# Reading a minibinder's interface with a Catenulispora polyketide cyclase/dehydrase

The surface this binder covers runs from a hydrophobic pocket, lined largely by strand residues, to a neighbouring helix that mixes glutamates with aliphatic side chains. Loops border the site, one of them acidic. The target is a polyketide cyclase/dehydrase from Catenulispora, and the binder is a helical minibinder of 74 residues.

Target sequence: MWDYEFSATAEVTPHAVWTLWADPLGWHAWNDGVGEVELHGPFAAGTAFTMTPPGEDTIHMTITEVVPNQAWIDVCEVPGMLITTHHLIEDLGGGRTKVTYRTEITGEAADEVGPEIGPQICADFPDVVTKLLAVAASA

Starting binder: MVRLKEMEEPKKLLEAFARMVYGGDSFKQYFSKEDLEEAKRIVKNFEKSGEPSEEDFEKAKKIQKAFKRNILAQ

All structures and effects here come from comparing computer predictions, and none is measured. Each mutant is built on the running best and compared with it, beginning with the starting binder.

## Mutant 1: R3N/N70M

There is reason to expect that R3N/N70M makes binding far weaker. R3, in the binder's N-terminal loop, rests against target G33 and P53, while N70 in binder helix 4 only grazes target P79.

The mutant cannot be placed reliably on the target, so there are no new contacts to read. Asparagine may lack the reach or charge needed at position 3, but the pair does not separate that from the effect of methionine at 70. Neither mutation is kept.

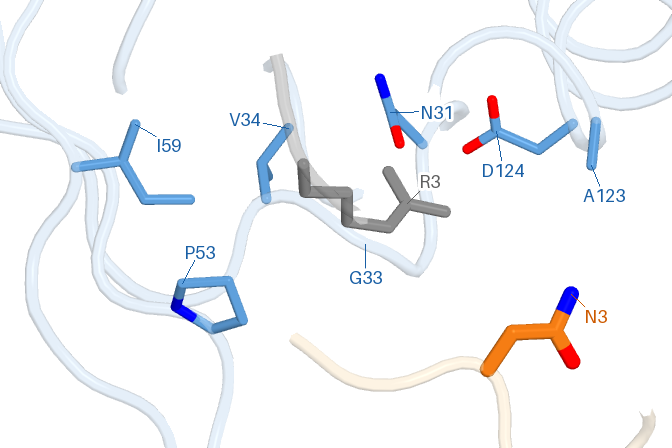
R3N, overlaid on the earlier pose near target G33 and P53, with the old side chain gray, the new one orange and target residues blue. The close-ups each come from a single predicted structure, whose polar contacts are dashed; the discussion ignores those that don't recur across predictions.

## Mutant 2: F27I

The interaction between the target and the F27I variant is predicted to benefit. Position 27, in binder helix 2, lies against target E112, V113 and E116 with either side chain.

The smaller, branched isoleucine may fit this helical surface more comfortably than a ring. The contacts alone do not explain the gain, since binder L4 loses touch with target Q120 and binder S26 loses its hydrogen bonding to target E112. F27I becomes the running best.

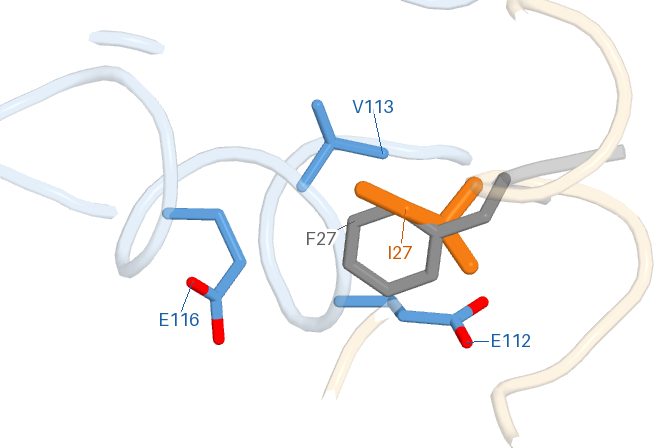
F27I beside target E112, V113 and E116.

## Mutant 3: M1K

Should M1K be adopted, the target is expected to be held far more weakly. The binder's first residue sits among target W27, V34, F49, M51 and M61, with backbone hydrogen bonding to target D74 and H87.

With lysine, no dependable binding arrangement emerges. Both side chains are long and flexible, so the likely problem is the cost of burying a charged amine in a greasy pocket. M1 stays.

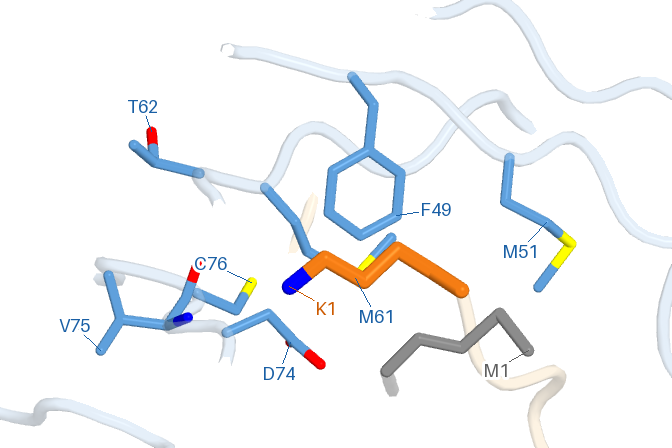
M1K, superimposed on the earlier pose, with target F49, M51, M61 and D74.

## Mutant 4: I71W

What happens to predicted binding with I71W is that it drops sharply. I71, in binder helix 4, contacts target V78 and I117. Tryptophan keeps these and also reaches target M81, I83 and I121, while binder I27 loses contact with target E112.

Touching more of the target need not mean fitting it better. The bulky indole may crowd the hydrophobic patch and shift the rest of the binder. I71 stays.

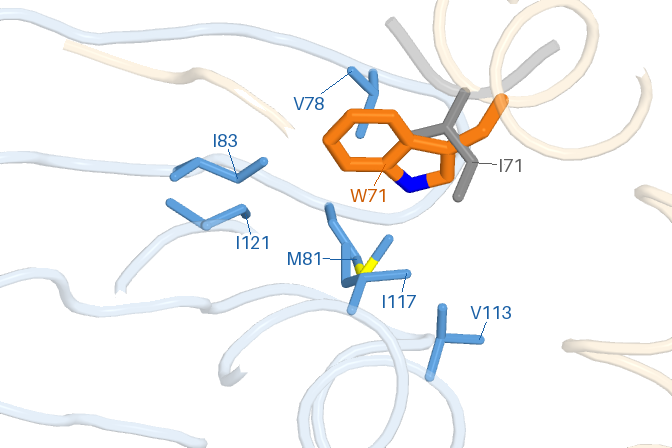
I71W among target V78, M81, I83, I117 and I121.

## Mutant 5: L72F

With L72F, the complex is predicted to form less readily. L72, also in binder helix 4, only brushes target I59, C76, V78 and I83, whereas phenylalanine presses against C76, V78 and I83.

Meanwhile, binder I71 comes away from target I117 and binder Y30 stops resting on target P79. The ring plausibly gains its contacts at the expense of other binder residues. Leucine is retained.

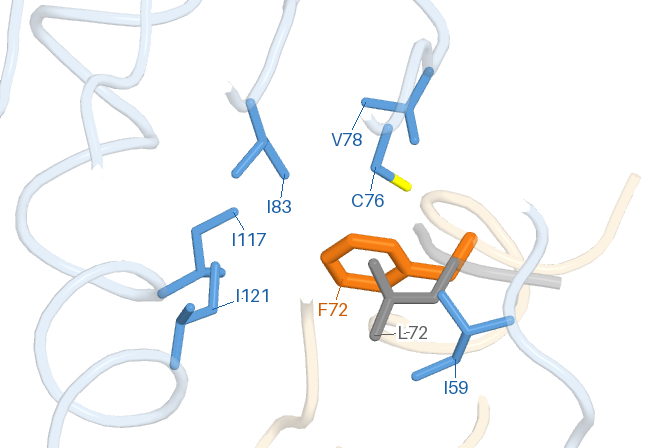
L72F facing target I59, C76, V78 and I83.

## Mutant 6: I27N/R69F

There is reason to expect that I27N/R69F weakens binding greatly. In the running best, binder I27 lies along target E112, V113 and E116, and R69 in binder helix 4 forms a salt bridge with target D57.

The mutant has no trustworthy placement. A polar amide at 27 removes hydrophobic surface, and phenylalanine at 69 cannot pair with an aspartate, so either or both could be responsible. Neither is carried forward.

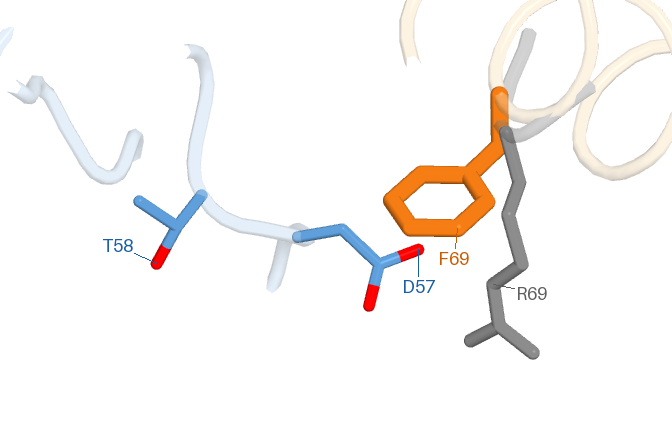
R69F, laid over the earlier pose, near target D57 and T58.

## Mutant 7: K5A

The modelled interaction between the target and the K5A variant suffers badly. K5, in the binder's N-terminal loop, hydrogen bonds through its backbone to target Q120, and the alanine variant finds no convincing position on the target.

Alanine has the same backbone groups, so these contacts do not explain the result. Lysine might help through the loop's conformation or through general attraction to an acidic target. K5 stays.

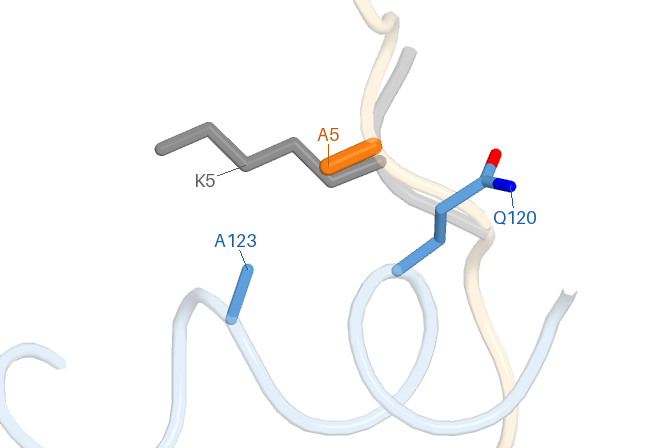
K5A next to target Q120 and A123.

## Mutant 8: V2A

Should V2A be adopted, the predicted hold on the target is far weaker. V2, in the same binder loop, nestles against target C76, I83 and I121. With alanine, the binder's position becomes uncertain.

A methyl group is probably too small to fill this hydrophobic space, and it may leave the neighbouring M1 less well supported. Valine is retained.

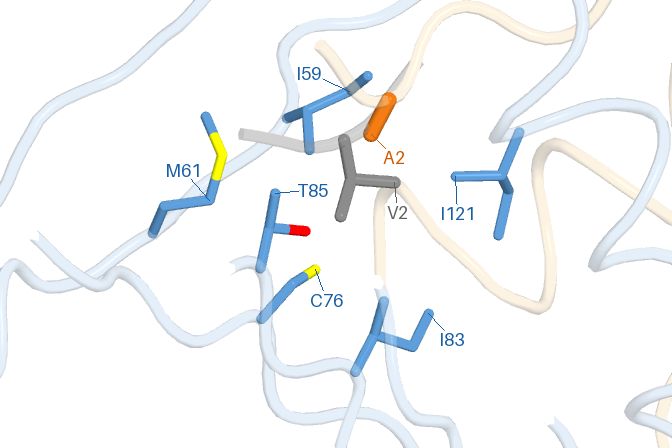
V2A surrounded by target C76, I83, T85 and I121.

## Mutant 9: G24A

With G24A, predicted binding goes down. G24, in the loop leading into binder helix 2, makes a backbone hydrogen bond to target E112. Alanine touches that glutamate but lacks the bond. Binder S26 also loses contact with target A109, as does binder I27 with target E116.

Glycine allows backbone angles that other residues find costly, so even a methyl may change how the loop presents the helix. G24 stays.

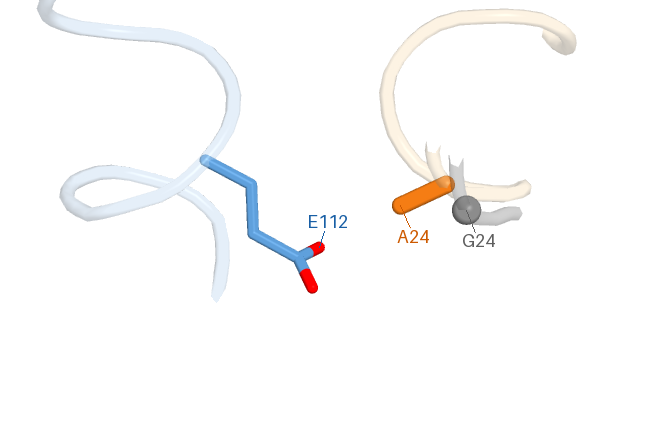
G24A beside target E112.

## Mutant 10: R3Y

With R3Y, the complex is expected to form less readily. In the running best, binder R3 lies against target G33 and P53 and also forms a salt bridge with target E56. Tyrosine preserves the packing but cannot supply the charge.

This suggests that the positive charge is useful here, which would also fit the result for R3N/N70M. Arginine is retained.

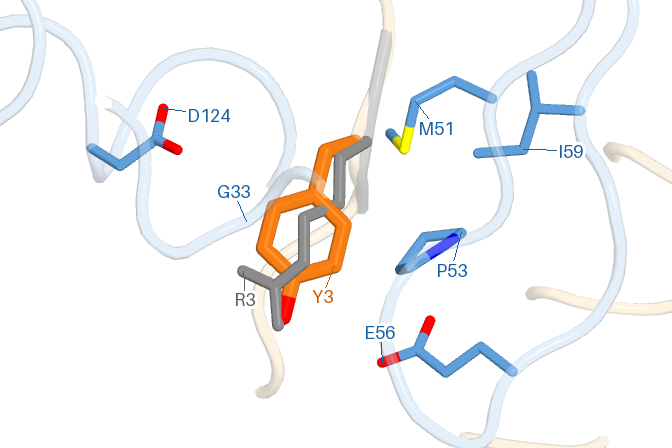
R3Y near target G33, P53 and E56.

## Mutant 11: M7N

There is reason to expect that M7N leaves binding neither much stronger nor much weaker. M7, further along the binder's N-terminal loop, leans on target Q120. The shorter asparagine hardly reaches it, but binder L4 regains contact with that glutamine.

The two shifts may offset each other, or methionine may contribute little to begin with. The running best is unchanged.

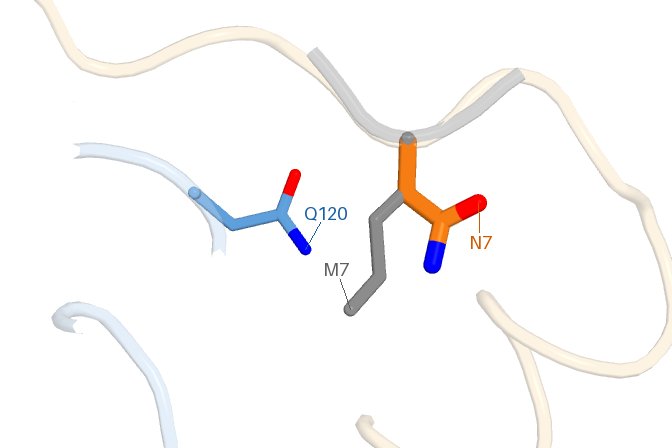
M7N beside target Q120.

## Mutant 12: M7I

The interaction between the target and the M7I variant is predicted to benefit greatly. Isoleucine keeps the loop's contact with target Q120. Binder L4 also meets Q120, and backbone hydrogen bonds appear between binder S26 and target E112 and between binder Q74 and target H60. Some packing on target V78 and P79 is lost.

A beta-branched side chain may steady the loop in a useful shape. The L4 contact is unlikely to be the whole explanation, because M7N restores it too. M7I joins F27I in the running best.

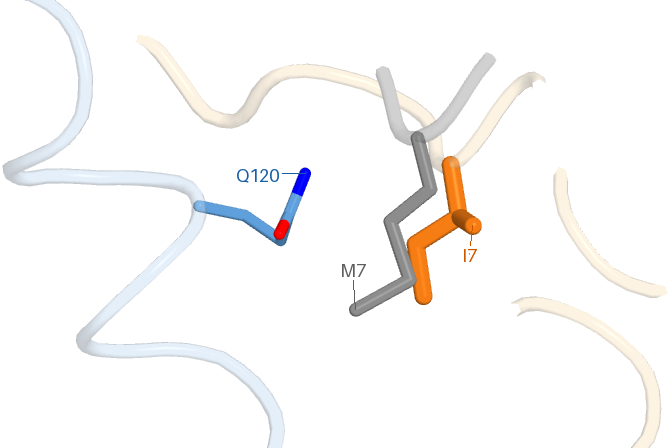
M7I beside target Q120.

## Mutant 13: R19A/S26L

Should R19A/S26L be adopted, the target is expected to be held more weakly. R19, in binder helix 1, lies against target E116 and forms a salt bridge with it, whereas alanine scarcely reaches it. In binder helix 2, L26 keeps serine's contacts with target A109 and E112.

Binder E6 also comes close to the like-charged target E56. The lost salt bridge is a natural suspect, though this pair alone cannot establish that. The pair is not kept.

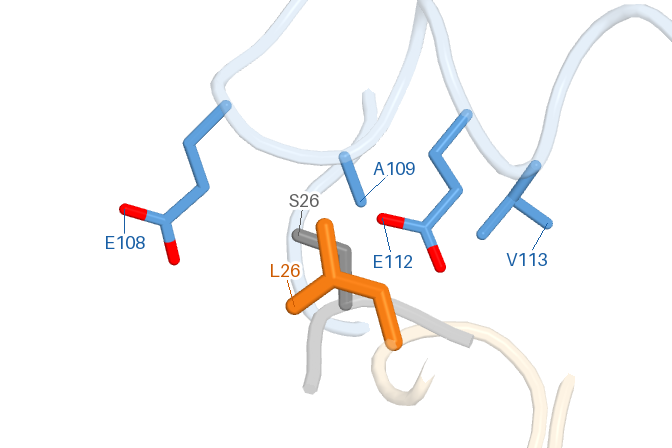
S26L in the R19A/S26L mutant, with target E108, A109, E112 and V113.

## Mutant 14: S26L

What happens to predicted binding with S26L alone is that it stays about level. Like serine, leucine touches target A109 and E112 and hydrogen bonds to E112 through its backbone, which needs no particular side chain. Binder D25 adds a backbone bond to the same glutamate.

By comparison, R19A looks responsible for the previous result, probably through the loss of charge pairing with target E116. The running best keeps S26.

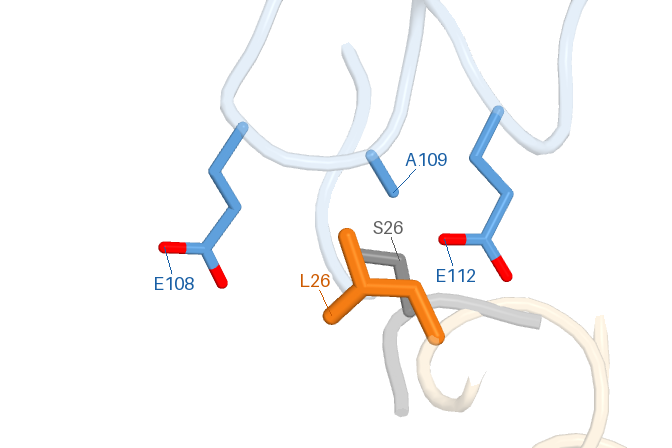
S26L near target E108, A109 and E112.

## Mutant 15: M20L/K68R

With M20L/K68R, the complex is predicted to assemble less readily. M20, in binder helix 1, rests on target E116, while leucine makes no lasting contact with the target. In binder helix 4, arginine preserves K68's salt bridge with target E56.

Binder I27 also loses target E112, and binder Q74 loses target H60. Leucine's shorter reach is a plausible cause, but neither mutation is tested alone. Both are left out.

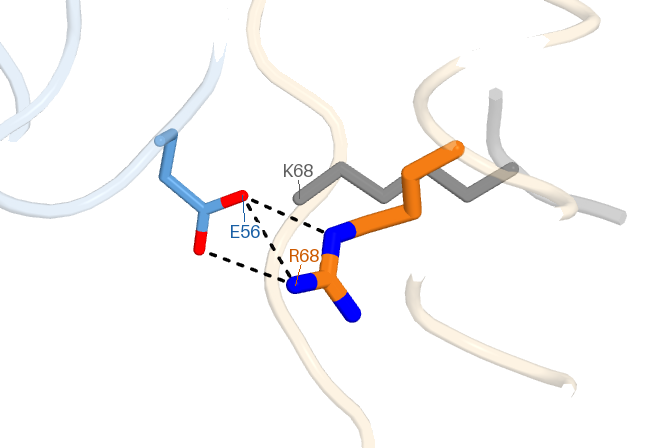
K68R beside target E56.

## Mutant 16: S26L/K68Y

There is reason to expect that S26L/K68Y makes binding stronger. Binder L26 keeps its packing and backbone bond with target E112 but leaves A109, and binder D25 gains a backbone bond to E112. Binder Y68 gives up the salt bridge with target E56 and only skims target Q120.

Since S26L alone changes little, the comparison points to K68Y, at least alongside L26. Tyrosine's faint contact does not explain the gain, which might instead arise from packing within the binder. Both mutations enter the running best.

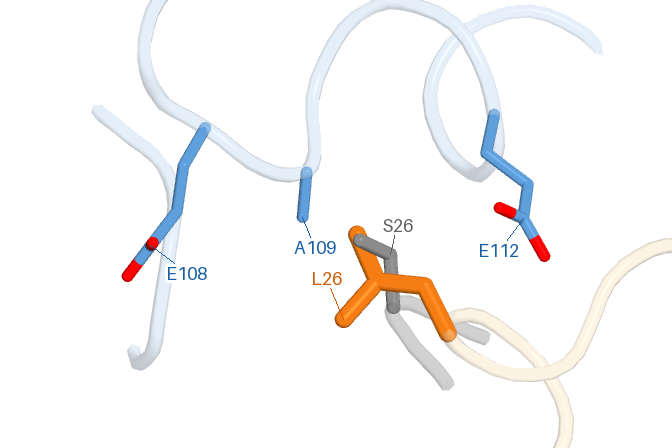
S26L in the S26L/K68Y mutant, with target E108, A109 and E112.

## Mutant 17: V2M

The computed interaction between the target and the V2M variant is essentially unaffected. In the binder's N-terminal loop, methionine keeps valine's contacts with target C76, I83 and I121 and extends to I59.

Taken with V2A, this suggests that the site needs a minimum of hydrophobic bulk and tolerates more without rewarding it. V2 stays.

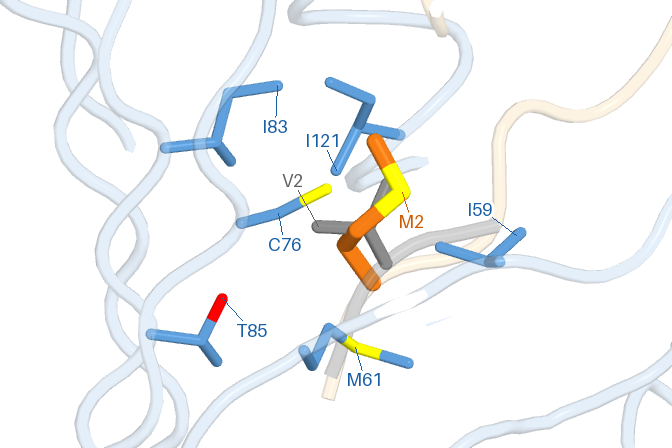
V2M among target I59, C76, I83 and I121.

## Mutant 18: L4R/A73R

Should L4R/A73R be adopted, the target is predicted to be held far more weakly. Binder L4 sits against target I117, Q120 and I121, and arginine retains only Q120. Position 73, in the binder's C-terminal loop, remains at the fringe of target V78 and P79.

Binder R3 also loses target P53 and its salt bridge with target E56. A charge at position 4 may unsettle the N-terminal loop on its hydrophobic footing, though A73R could contribute. Neither is kept.

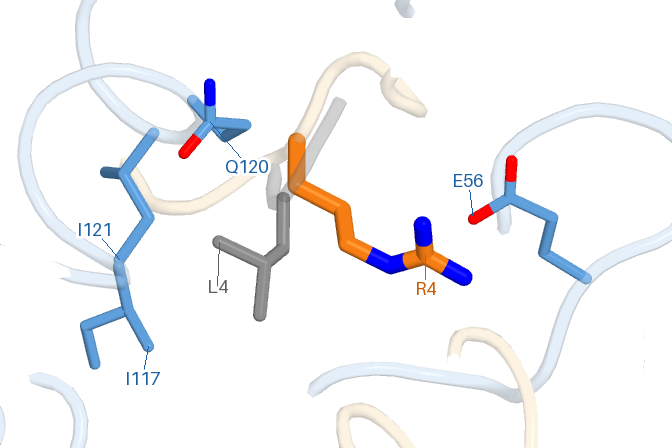
L4R with target E56, I117, Q120 and I121.

## The overall best design

The best design is M7I/S26L/F27I/K68Y. It is predicted to bind far better than the starting binder, and its interface is modelled with confidence.

Final binder: MVRLKEIEEPKKLLEAFARMVYGGDLIKQYFSKEDLEEAKRIVKNFEKSGEPSEEDFEKAKKIQKAFYRNILAQ

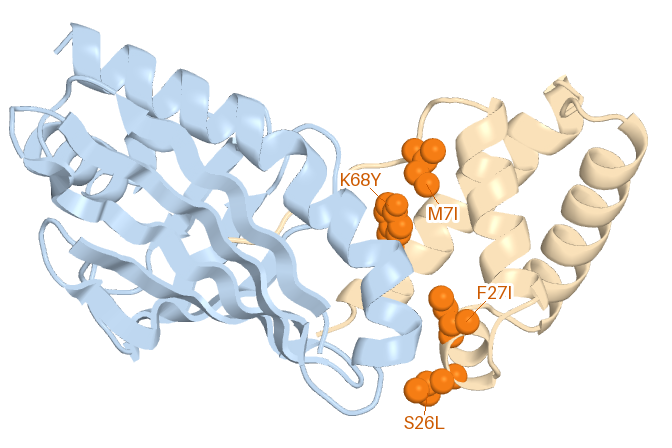
The whole final complex, with the target pale blue, the binder pale orange and the side chains that differ from the start as orange spheres.

## What this target wants from a binder

The predictions favor a hydrophobic anchor at the binder's N-terminus: methionine at 1, at least valine's bulk at 2, and probably leucine at 4. Around it, they favor arginine at 3 facing target E56, lysine over alanine at 5, and isoleucine at 7 against target Q120.

Along the target's acidic helix, they favor binder R19 paired with target E116, glycine at 24, isoleucine at 27 and possibly methionine at 20. Binder position 26 accepts serine or leucine. In binder helix 4, they prefer aliphatic residues at 71 and 72, and tyrosine at 68 in the company of L26. The evidence for keeping R69 opposite target D57 comes only from a double mutant.

The predictions argue against putting charge into the hydrophobic anchor, shrinking binder position 2, removing the arginines at 3 and 19, or fitting aromatic rings at 71 and 72, even when those rings touch more of the target.